Interviewer: The target is a DUF5063 domain-containing protein from Chitinophagaceae: MTIDKLIEADSFVDFLKSVRDFCDFVENGKNDNNVAFLRLTQSHLQSLYFGGQKLQFVDLNYNLDFEEIMTKTQLDNILNRLADRLFNRFYWVIFEPSKDSGIEPVCGDLLDDLGDIYKDLKNSLLLFDKGTPAEIESAVWTFKWGFDNHWGNHCINATYALHYFIQGAA

The starting minibinder is: MTKLEKIKEVAREILEILEKHGVTTNNESEIAPDERGKMDRLAMRFSRLYGRNVSRPLALREVAREVVEQ

Where do they meet?

Designer: The binder's second helix and nearby loops cover a target helix bearing W141, T142, W145 and N149. Surrounding target loops supply F57, D65, E68, F95, E96 and H150. All structures and outcomes here are computed predictions, not measurements.

Interviewer: What do the binder edits A43E, R45K and N53R do?

Designer: They are predicted to destabilize the complex greatly. In the parent, the best design so far, A43 touches target W145, R45 pairs with D65, and loop residue N53 hydrogen-bonds to W145, D148 and N149. Larger residues at 43 and 53 may not fit, but no reliable pose emerges.

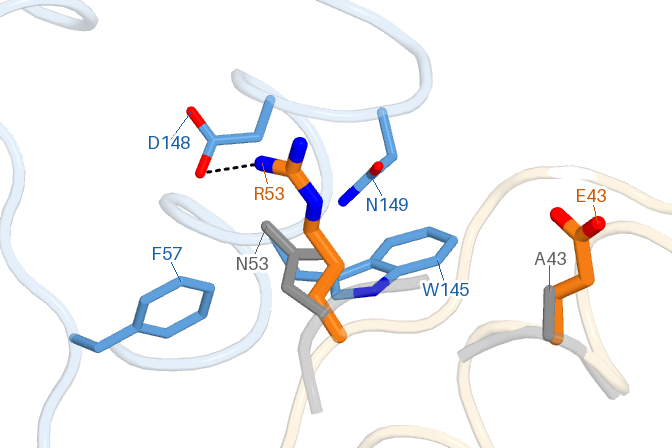
N53R and A43E near target F57, W145, D148 and N149, with old side chains gray, new ones orange and target residues blue. Here and below, any dashes link polar atoms that lie close in one sampled model; the text goes by what most predictions agree on, which may be fewer bonds.

Interviewer: And T25A, R48I and S55Q?

Designer: Predicted affinity falls sharply, leaving the placement uncertain. The parent's R48 lies against target L60 and W141 and hydrogen-bonds to L64's backbone, which isoleucine's side chain cannot do. S55's bond to target N149 may also suffer, while T25 only grazes F95.

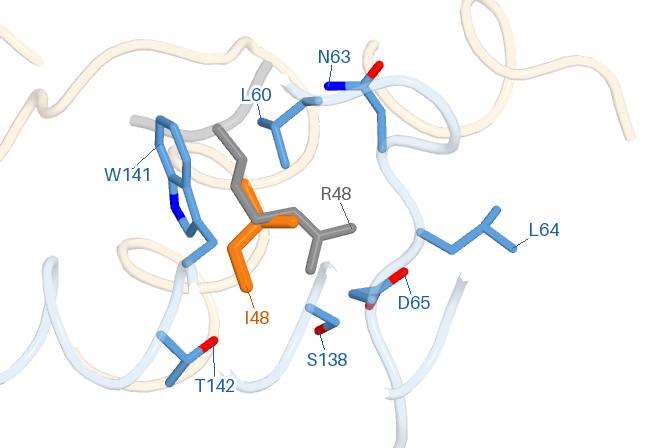
R48I near target L60, L64 and W141.

Interviewer: What about E28R, D34E and R56D?

Designer: This design is predicted to bind better and becomes the parent. Both loop charge reversals turn glancing contacts into salt bridges, R28 with target E96 and D56 with K99, which plausibly helps. Position 34 makes no lasting contact either way.

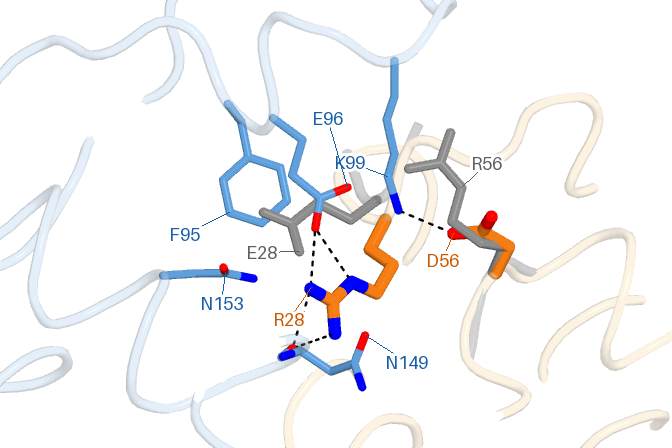
E28R and R56D near target F95, E96 and K99.

Interviewer: Then R28P and D40L?

Designer: Predicted affinity rises, and both carry forward. Proline gives up the bridge to target E96 and rests on F95. On the helix, D40 only brushed target W145 and H150, whereas leucine packs against both. Nonpolar side chains may suit these rings, though neither edit is isolated.

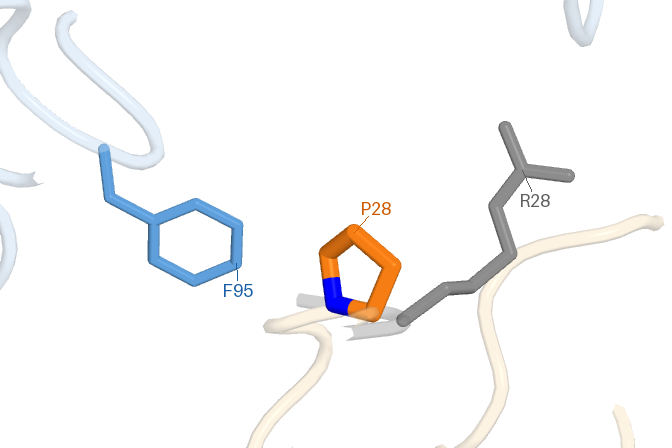
R28P beside target F95.

Interviewer: How do N27Y, A43G and S47Y fare?

Designer: They are predicted to bind far worse, with no dependable pose. The parent's N27 touches target F95, A43 touches W145, and S47 nestles against W141 and W145, hydrogen-bonding to the latter. Tyrosine may crowd that spot, and glycine may loosen the helix.

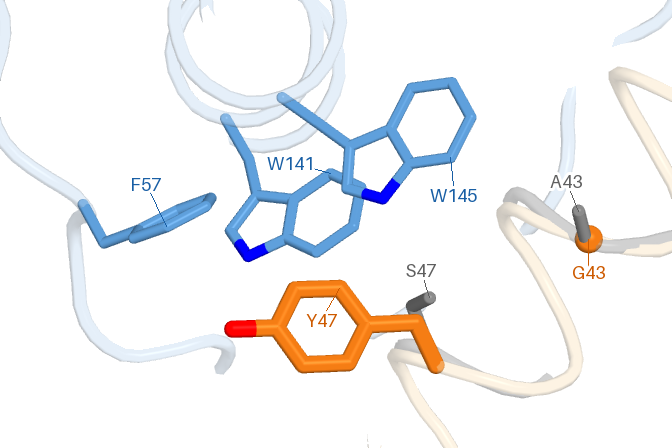
S47Y and A43G near target F57, W141 and W145.

Interviewer: What about P28R with K38R?

Designer: The pair is predicted to destabilize the complex. Arginine regains target E96, but proline's contact with F95 goes, as does packing by binder N27, M44 and S47 on F95, T142 and W145 respectively. Position 38 stays out of contact, so the bridge seems a poor trade.

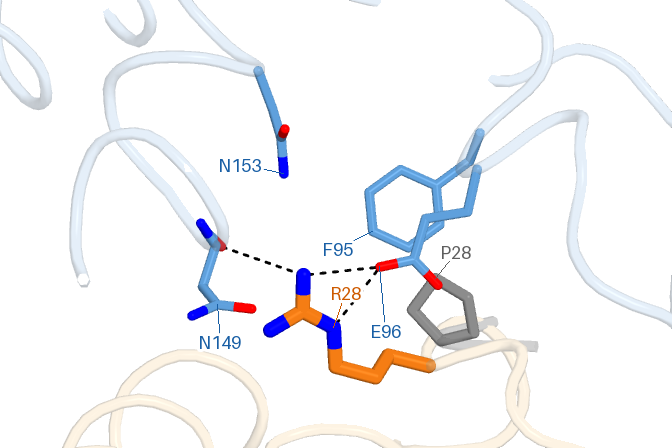
P28R near target F95 and E96.

Interviewer: And P28R with S55A?

Designer: Predicted affinity falls steeply. R28 again reaches target E96, but sits near the like-charged K99. Alanine still touches target N149, without serine's hydrogen bond or its W145 contact. Either edit could contribute.

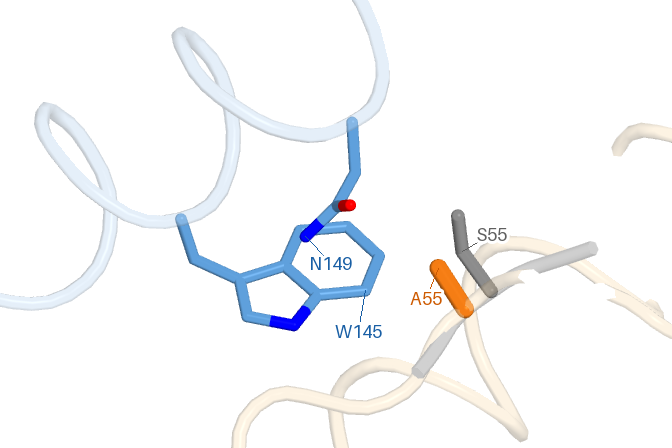
S55A beside target W145 and N149.

Interviewer: What happens with T25Q, M44S and R45T?

Designer: The design is predicted to bind much worse and has no trustworthy pose. The parent's M44 packs among target F66, W141, T142 and W145, R45 bridges to D65, and T25 makes no lasting contact. Short polar replacements probably sacrifice both packing and charge pairing.

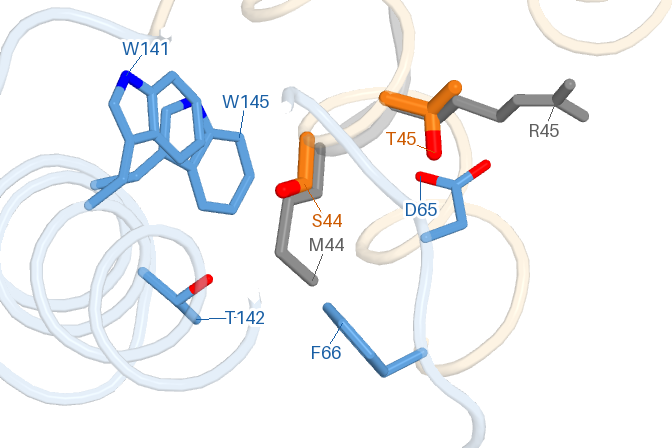
M44S and R45T near target D65, W141, T142 and W145.

Interviewer: And L40K with R41L?

Designer: Predicted affinity falls. K40 keeps leucine's contacts and adds a salt bridge to target D120. L41 touches target E68 but cannot pair with its charge, and binder M44 loses W141. Those losses may outweigh the new bridge.

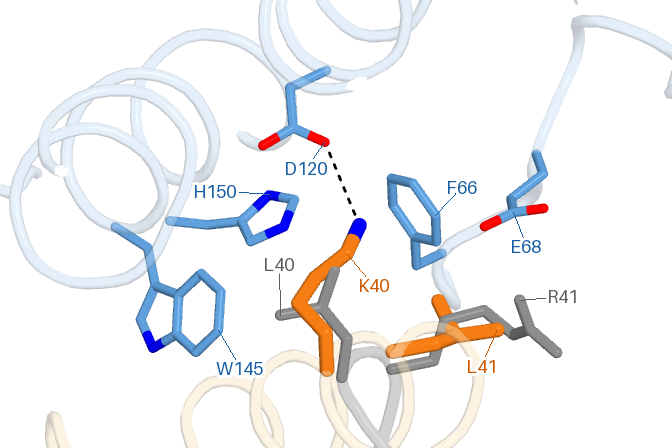
L40K and R41L near target E68, D120, W145 and H150.

Interviewer: M44R alone?

Designer: It is predicted to destabilize the complex severely, and no clear pose remains. Methionine sits among the target's F66, W141, T142 and W145, a largely nonpolar setting where burying a charge is probably costly.

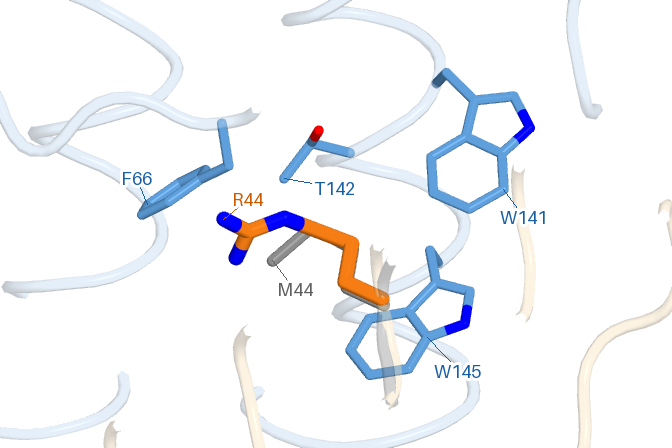
M44R near target F66, W141, T142 and W145.

Interviewer: R41N alone?

Designer: That design is predicted to bind worse. Short, neutral asparagine loses the salt bridge to target E68 and merely grazes F66, suggesting that this helix position benefits from a long, positive side chain.

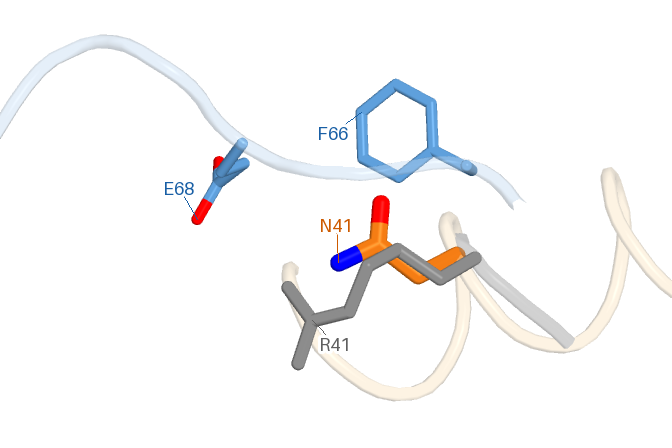
R41N near target F66 and E68.

Interviewer: How about L40F, R48G and V54F?

Designer: Predicted affinity falls a long way, with the pose unresolved. Glycine removes R48's packing on target L60 and W141, its bond to Y62's backbone and its bridge to E137. The phenylalanines might also crowd target W145, which L40 packs against and V54 skims.

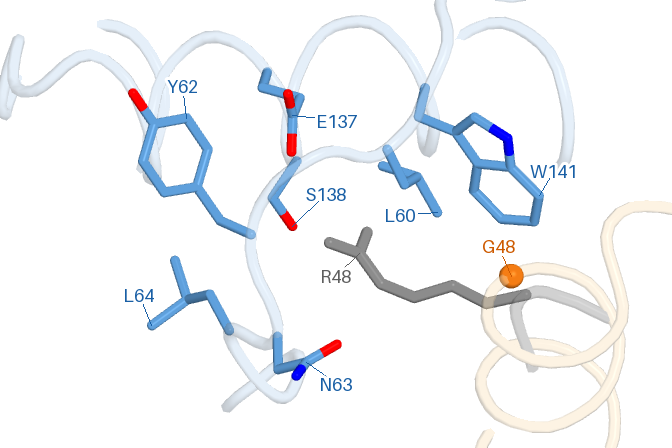
R48G near target L60, Y62, E137 and W141.

Interviewer: And R41K, R52E and S55A?

Designer: They are predicted to stabilize the complex, giving a new parent. K41 keeps the bridge to target E68 and adds packing there. Position 52 stays out of contact. A55 touches target W145 and N149 without serine's hydrogen bond, so that bond appears dispensable here, despite the earlier result with P28R.

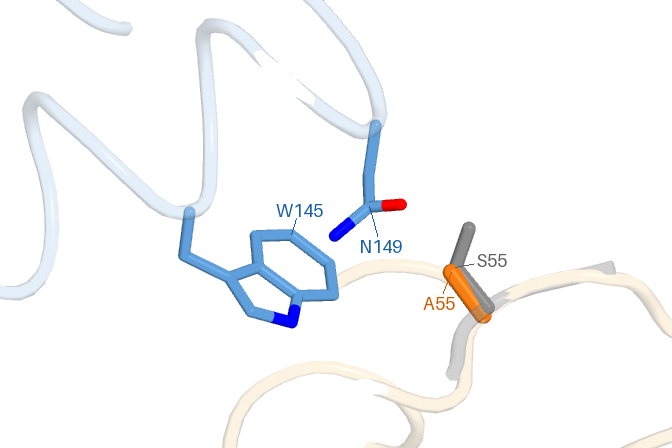
S55A near target W145 and N149.

Interviewer: What do L40H, M44G and N53R do?

Designer: The design is predicted to bind far worse. H40 adds hydrogen bonds to target W145, but G44 hardly reaches the surface methionine covered. R53 still touches target F57 while losing asparagine's bonds to W145, D148 and N149. The losses probably dominate.

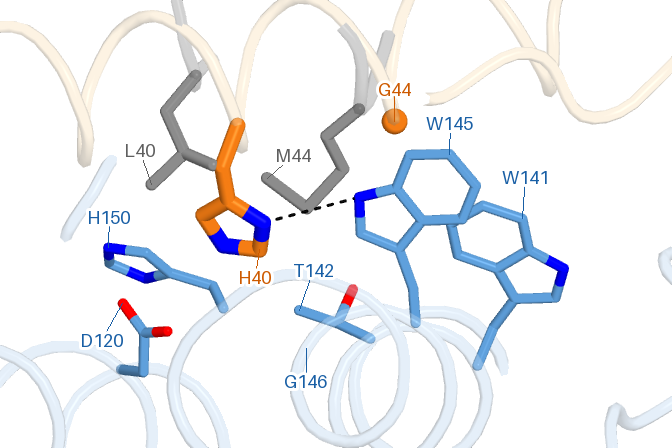
L40H and M44G near target W141, T142, W145 and H150.

Interviewer: And N26R, M44K and R48Y?

Designer: Predicted affinity falls heavily. R26 trades a hydrogen bond to target E96 for a salt bridge, but approaches the positive K99. K44 keeps W145 and loses T142. Y48 adds packing on the target's loop yet forfeits arginine's bridge to D65. Charge at 44 is again a suspect, though not isolated here.

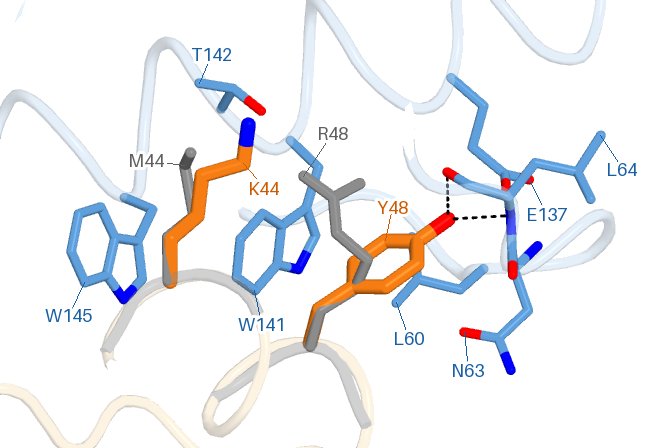
R48Y and M44K near target L60, L64, W141 and W145.

Interviewer: What about Y50S?

Designer: It is predicted to bind better and carries forward. The contacts do not explain why: neither residue at this helix position holds on to the target, and binder N53 even loses its bond to target W145.

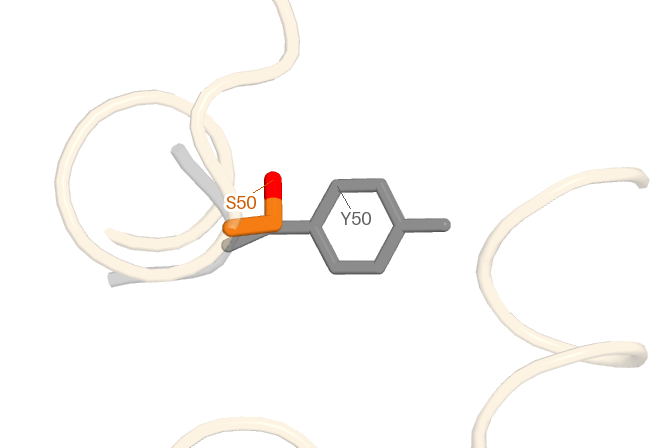
Y50S, with no target residue close enough to draw.

Interviewer: And K41R, R45S and L49F?

Designer: They are predicted to destabilize the complex strongly, without a credible pose. The parent's K41 pairs with target E68, R45 pairs with D65, and L49 only skims N63. Arginine served at 41 before, so losing R45's charge or enlarging 49 is the likelier cause.

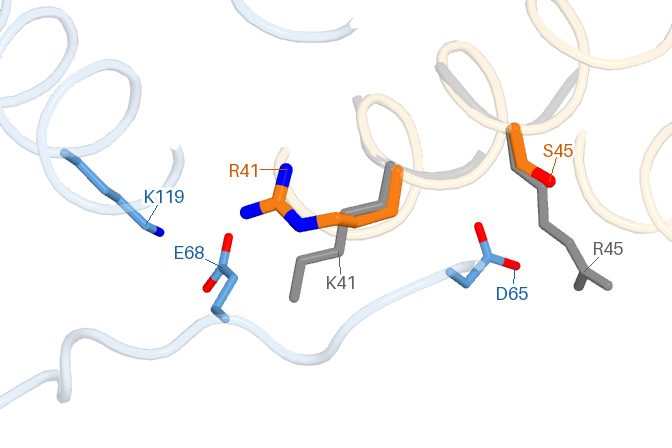
K41R and R45S near target D65, E68 and K119.

Interviewer: Which design comes out best overall?

Designer: The one combining E28P, D34E, D40L, R41K, Y50S, R52E, S55A and R56D. It is predicted to bind far better than the start, with a confidently modelled interface: MTKLEKIKEVAREILEILEKHGVTTNNPSEIAPEERGKMLKLAMRFSRLSGENVADPLALREVAREVVEQ

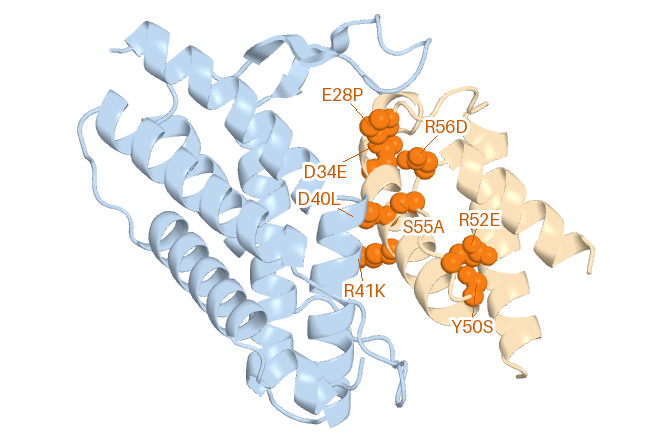
The whole final complex, with the target pale blue, the binder pale orange and side chains differing from the start as orange spheres.

Interviewer: So what does this target want from a binder?

Designer: The predictions favor a helix that covers the target's W141 and W145 with methionine at 44, leucine at 40, and small residues, A43 and S47, alongside. They favor positive side chains at binder 41, 45 and 48, facing target E68 and D65, with R48 also lying against W141.

In the binder's loops, they favor N53 hydrogen-bonding to target D148 and N149, a small residue at 55, N26 and N27 meeting E96 and F95, and proline over arginine at 28.

The clearest things to avoid are arginine at 44 and losing the charge at 41, both seen in single edits. Shrinking 44, enlarging 43, 47 or 53, and replacing R45 or R48 also look unfavorable, though only in combinations. An extra salt bridge does not guarantee higher predicted affinity, especially when packing is lost with it.